Researcher: The target is a thermonuclease family protein from an unclassified Synechococcus, with this sequence: MKRAPLLLVLALVGCGGQASALPSVTISSCYDGDTCRTTEGEKVRLACIDTPELRGRNADPLPAKAARDYLRSRVVGKTVLIRRVDTDRYGRTVGDLYLKPFESVGLDLVRSGHAAVLQRYAKQCPWAD

The starting design is an 86-residue minibinder: MRLKNVREARREIRDFIRRYRDLFRRDPAALRRILRKLRRLDRRGDRQDAASSRLTMDIMFDLNGFVARNPDAYDEFLDLADRIFR

Backbone model:
Amino acid sequence: MKRAPLLLVLALVGCGGQASALPSVTISSCYDGDTCRTTEGEKVRLACIDTPELRGRNADPLPAKAARDYLRSRVVGKTVLIRRVDTDRYGRTVGDLYLKPFESVGLDLVRSGHAAVLQRYAKQCPWAD
Amino acid sequence: MRLKNVREARREIRDFIRRYRDLFRRDPAALRRILRKLRRLDRRGDRQDAASSRLTMDIMFDLNGFVARNPDAYDEFLDLADRIFR
Repeated sequence: MKRAPLLLVLALVGCGGQASALPSVTISSCYDGDTCRTTEGEKVRLACIDTPELRGRNADPLPAKAARDYLRSRVVGKTVLIRRVDTDRYGRTVGDLYLKPFESVGLDLVRSGHAAVLQRYAKQCPWAD
Repeated sequence: MRLKNVREARREIRDFIRRYRDLFRRDPAALRRILRKLRRLDRRGDRQDAASSRLTMDIMFDLNGFVARNPDAYDEFLDLADRIFR
């Protein structure tokens, strides 16, 4: 089995000397106002915020659609920076996305009136705490 | 995202803090945290390496967390970020 060399190879790749800003991802789609998928298939839930629900018992479709459409207009088709802060129980990456150096997508949604800060999780985002 | 020049970044960040010094009076712990990181960056000199970039980014995230509560400062903070990083 060649898996022990894989750990060593990963360590060597990790020494690749990147001058390290945040890693980037390209957003292929957004499902709602706080969840998107990358071109590599990663499902990203925006950290620290909540948006109105599109579906389910507590759905509020008009503001939920507005939040989704706003998020799509800002990020779909773009390469953005990601600060990954957690993985949730559903396998989604919980992350903060940035359009330009330090222009948080989550904060943009809050300032535009589409999202609210989730105080329980605010410490995950410098701009929310 | 790439740090353009660490010496210039330190200067620009200190100028920004000085310009908005009255806003930091409300949160002296945030200012102490930022200044501590700036002193760490000073000790690295002009090194243009990953560690200097990470520390500069950490300083900018601390600034972001502060100025997000002050809409007047936030646009100037984004301009600062554009001057510091590619």

Modeller: All structures and binding effects here are model predictions, so experiments might show something different.

Researcher: Would S to N at position 53, M to R at 60, L to Q at 78 and F to W at 85 be a step backward for this binder?

Modeller: Yes, predicted binding worsens greatly, and the starting design remains the incumbent. Originally, the binder's M60 in helix 3 and F85 in the tail rest against target F102, while L78 in helix 4 meets target E103. The candidate cannot be placed reliably. Putting a charge beside F102 may be costly, but the changes cannot be separated.

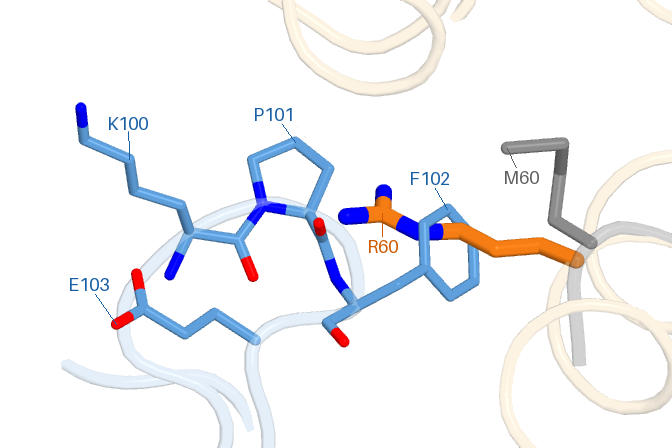
M to R at position 60, overlaid on the earlier pose near target P101 and F102, with the old side chain gray, the new one orange and target residues blue. Here and below, any dashes link polar atoms that lie close in one sampled model; some don't hold up in repeat predictions, and the text doesn't count them.

Researcher: Is the candidate with L to Y at position 78 predicted to be a stronger binder?

Modeller: No, it should bind about as well, so leucine stays. Tyrosine keeps this helix 4 position against target E103 and also reaches F102, but the added contact brings no evident gain.

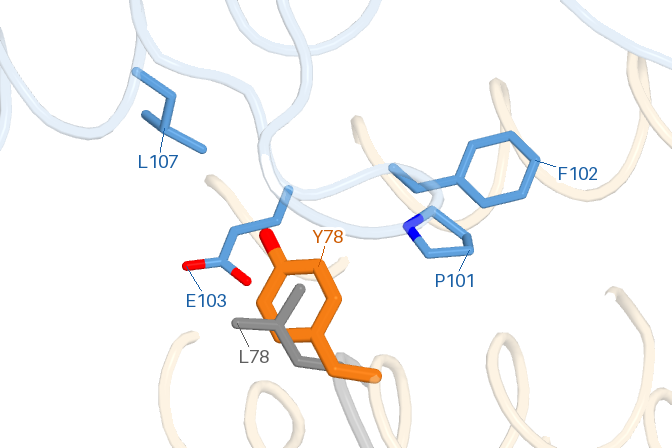
L to Y at position 78, beside target F102 and E103.

Researcher: Any binding benefit expected from F to Y at position 85?

Modeller: Yes, a large predicted benefit, and this becomes the incumbent. In the binder's tail, phenylalanine lies against target F102, whereas tyrosine lies against both P101 and F102. Tyrosine keeps the aromatic ring and adds a hydroxyl, which may fit this target loop better, even though binder A68 loses touch with target L107.

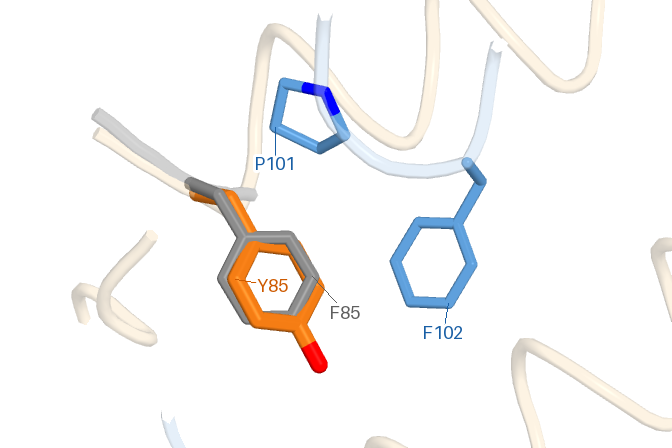
F to Y at position 85, beside target P101 and F102.

Researcher: Would M to F at position 57, M to E at 60, L to T at 78 and D to L at 82 hurt the binder's modelled grip?

Modeller: Yes, predicted binding weakens sharply, and the changes are dropped. The incumbent's M57 and M60, in helix 3, both touch target F102, with M57 also covering target S20 through L22. The candidate has no dependable placement. As with arginine earlier, a charge at 60 may suit that oily ring poorly, though the other changes could also be responsible.

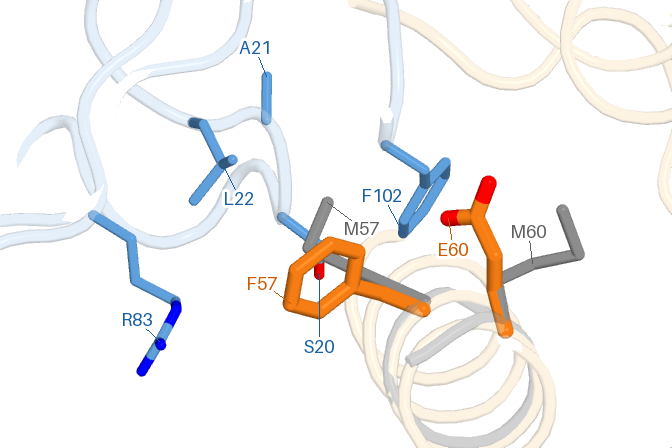
M to F at position 57 and M to E at 60, overlaid on the earlier pose near target L22 and F102.

Researcher: How does A to R at position 29 alter the interaction?

Modeller: It leaves the predicted interaction essentially unaltered and is not kept. The position is in helix 2, where neither side chain makes lasting contact with the target.

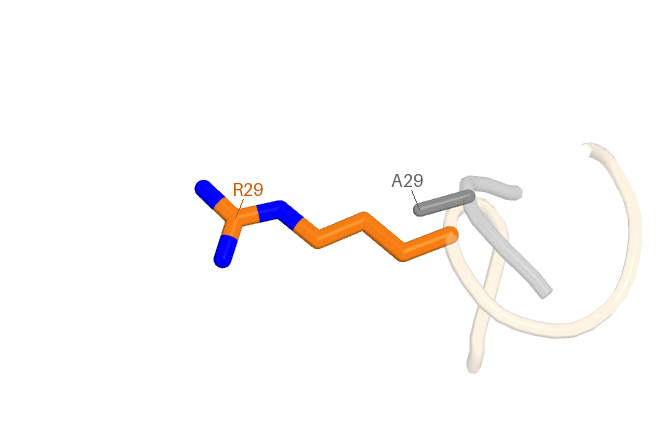
A to R at position 29, with no target residue near enough to draw.

Researcher: Would R to E at position 54 be a step backward?

Modeller: No, the prediction is more like standing still, so arginine stays. From helix 3, it only grazes target Q18 and S20, and glutamate grazes S20. Such a marginal contact probably explains why reversing the charge matters so little.

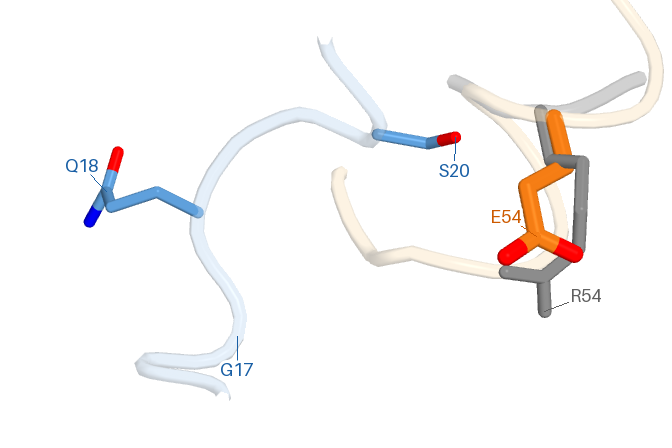
R to E at position 54, near target Q18 and S20.

Researcher: Does F to I at position 77 give a stronger predicted binder?

Modeller: No, it is predicted to be weaker, and the incumbent stands. The binder's F77 reaches from helix 4 to target F102, while the shorter isoleucine makes no lasting contact. Binder N64 and L78 now lean against F102, apparently without compensating, and binder Y85 loses target P101.

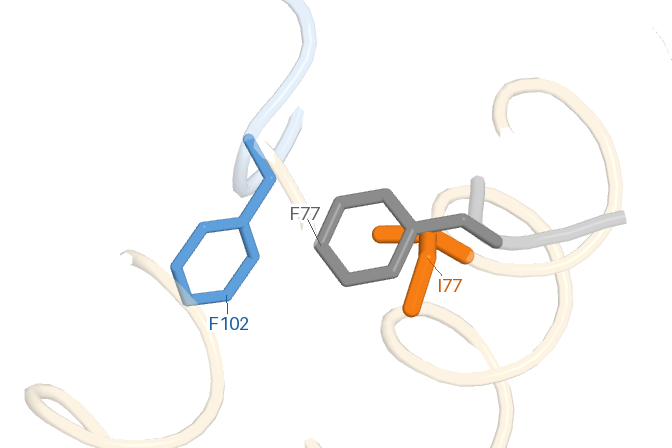
F to I at position 77, with target F102.

Researcher: Any expected benefit from S to N at position 53, N to W at 64, A to Y at 68 and Y to I at 85?

Modeller: None. The set is a severe predicted liability and is discarded. In the incumbent's helix 3, N64 hydrogen-bonds to the backbone of target F102, and A68 sits against target W127. The candidate's placement is too uncertain to give contacts. Crowding by the new rings and loss of the ring at 85 are both plausible causes.

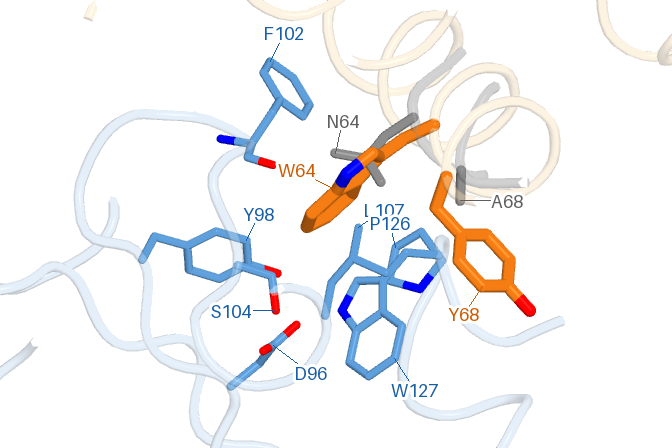
N to W at position 64 and A to Y at 68, with target Y98, F102, L107 and W127.

Researcher: Would N to L at position 64 hurt the modelled grip?

Modeller: No, it is predicted to improve it, and leucine joins the incumbent. This helix 3 position gives up its hydrogen bond to the backbone of target F102 and settles against target W127. A moderately sized nonpolar side chain seems to suit these aromatic surroundings better than an amide.

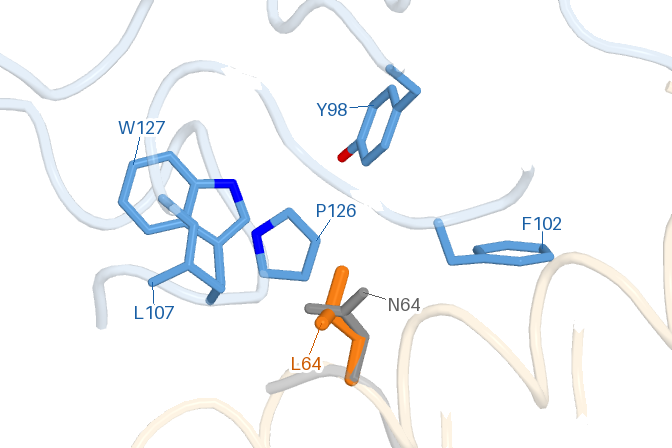
N to L at position 64, among target Y98, F102 and W127.

Researcher: State how M to L at position 57 alters the interaction.

Modeller: Computed binding is about the same, so methionine stays. Leucine keeps this helix 3 position on target F102 and trades target L22 for A21. Binder M1 also gains backbone hydrogen bonds with target S20 and A21, without a net benefit.

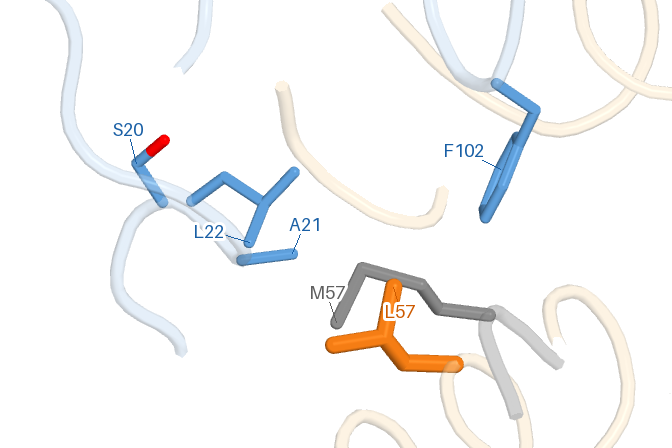
M to L at position 57, near target A21, L22 and F102.

Researcher: Would M to Q at position 1, L to E at 64, Y to R at 74 and D to R at 82 be a step backward?

Modeller: Yes, predicted binding worsens, and none is kept. The binder's N-terminal M1 touches target L22, L81, P101 and F102, but glutamine retains only L81. Binder E64 hydrogen-bonds to target Y98 yet sits near target D96, and R74 in helix 4 sits near target R111. Both pair like charges, which may contribute. Binder position 82 switches its salt bridge from target K100 to E103.

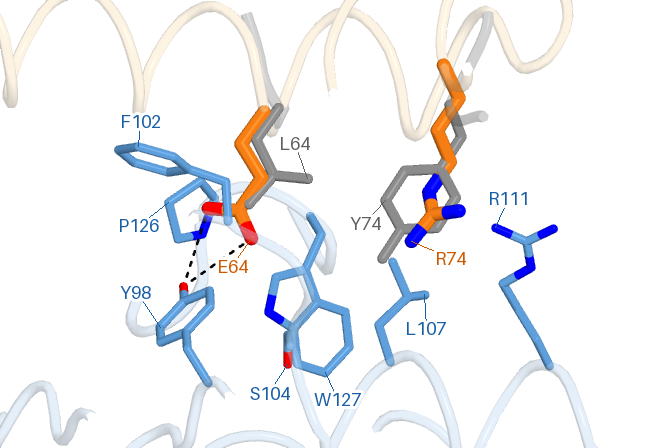
L to E at position 64 and Y to R at 74, with target Y98, R111 and W127.

Researcher: Is predicted binding stronger with M to F at position 1, R to Y at 54, M to F at 60 and A to W at 68?

Modeller: No, it is computed to be much weaker, so the incumbent stays. In helix 3, W68 adds target V110 and V117 to alanine's contacts, and F60 still meets target F102. However, binder F1 loses target L22 and F102, and binder M57 also loses L22. Those losses may matter, but the contacts do not clearly explain so large a drop.

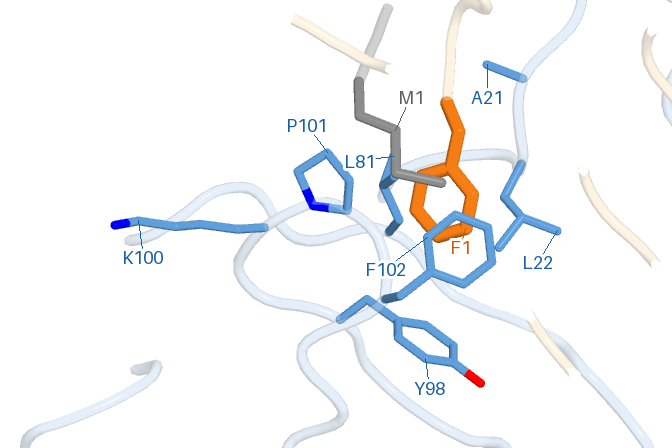
M to F at position 1, near target L22, L81, P101 and F102.

Researcher: Any expected benefit from F to R at position 61, L to W at 64, Y to W at 74 and D to R at 82?

Modeller: None. It is a major predicted liability and is set aside, with no trustworthy bound arrangement. The incumbent's F61, in helix 3, nestles among target R83, Y98, F102 and P126. Arginine would bring charge to that largely nonpolar patch, and tryptophan may be too bulky at 64, though neither effect is isolated.

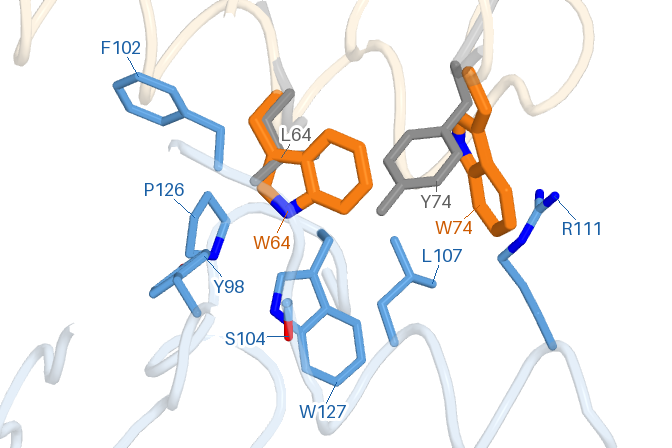
L to W at position 64 and Y to W at 74, overlaid on the earlier pose near target L107, R111 and W127.

Researcher: Would A to R at position 29, Y to D at 74, I to L at 84 and R to D at 86 hurt the modelled grip?

Modeller: No, predicted binding improves, and all four pass into the incumbent. In helix 4, Y74 rests against target L107 and R111, whereas aspartate forms a salt bridge with R111. The backbone of binder V67 also gains a hydrogen bond to that arginine. Binder positions 29 and 84 make no lasting contact, and D86 only brushes target P101. The charge pairing is a likely contributor, but it is never tested alone.

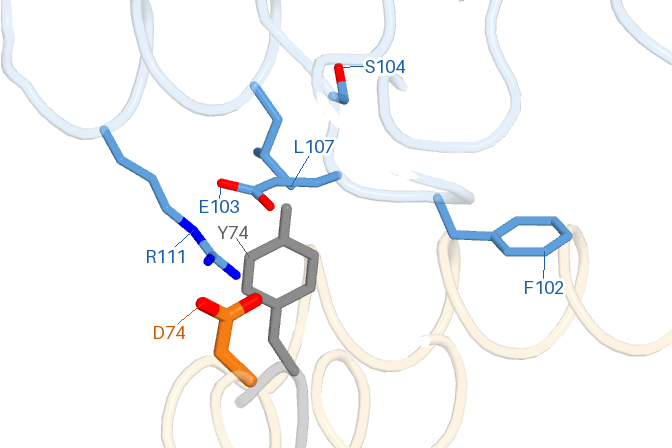
Y to D at position 74, beside target L107 and R111.

Researcher: How do M to V at position 1, S to Q at 53, F to I at 61 and Y to N at 85 alter the interaction?

Modeller: The predicted interaction is greatly diminished, and the incumbent stands. Binder V1 gains backbone hydrogen bonds with target S20 through L22 but keeps only L81 of methionine's nonpolar contacts. Binder I61 loses target Y98, and N85 replaces the ring's contact with target P101 and F102 by a hydrogen bond to P101's backbone. The new bonds apparently cannot repay the lost packing.

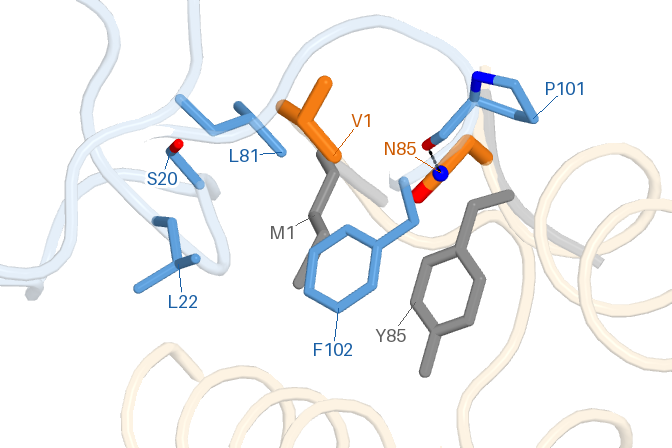
M to V at position 1 and Y to N at 85, with target L22, L81, P101 and F102.

Researcher: Would F to I at position 77 be a step backward on this incumbent?

Modeller: Yes, predicted binding worsens, this time greatly, so phenylalanine stays. Isolenation of this helix 4 position from target F102 is again the likely cause, as isoleucine loses that contact. Binder F61 picks up target R83 and binder A81 picks up target P101, without making up the difference.

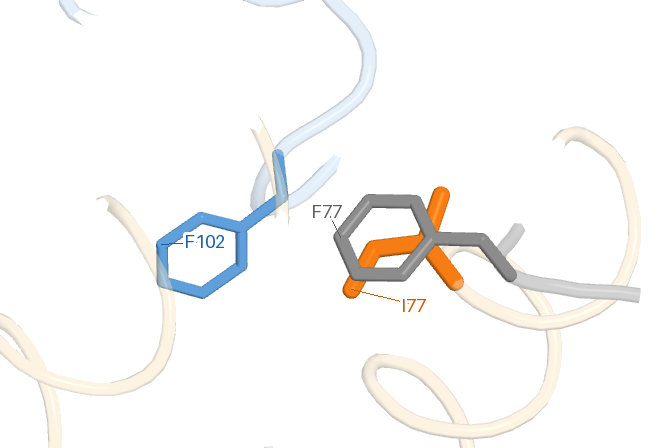
F to I at position 77, shown with target F102.

Researcher: Which design is best overall?

Modeller: The incumbent, predicted to bind far better than the start. It carries F to Y at position 85, N to L at 64, and the joint changes to R29, D74, L84 and D86. Its sequence is: MRLKNVREARREIRDFIRRYRDLFRRDPRALRRILRKLRRLDRRGDRQDAASSRLTMDIMFDLLGFVARNPDADDEFLDLADRLYD

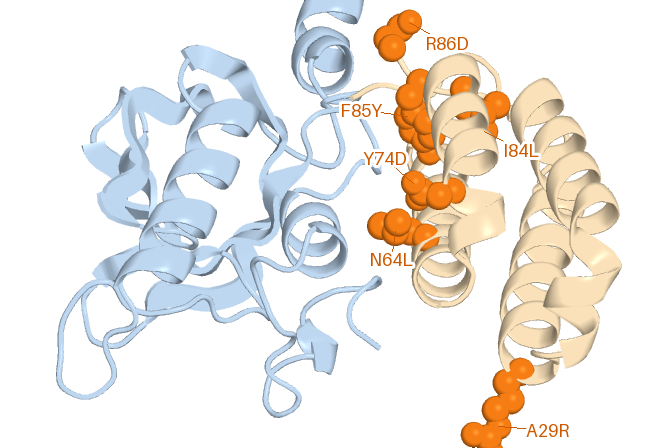
The final complex, with the target pale blue, the binder pale orange and side chains that differ from the start as orange spheres.

Researcher: What does this target want from a binder?

Modeller: The predictions favor a nonpolar enclosure around target F102, built from binder M1, M57, M60, F61, F77, A81 and Y85. Single changes support phenylalanine at 77, tyrosine at 85 against target P101, and leucine at 64 against target W127, while 57 tolerates leucine and 78 tolerates tyrosine. Less certainly, grouped changes favor a small residue at 68 and an acidic one at 74, facing target R111. They also argue against charges at 60, 61 or 64, adding several bulky rings at once, and giving up the packing around F102 for hydrogen bonds.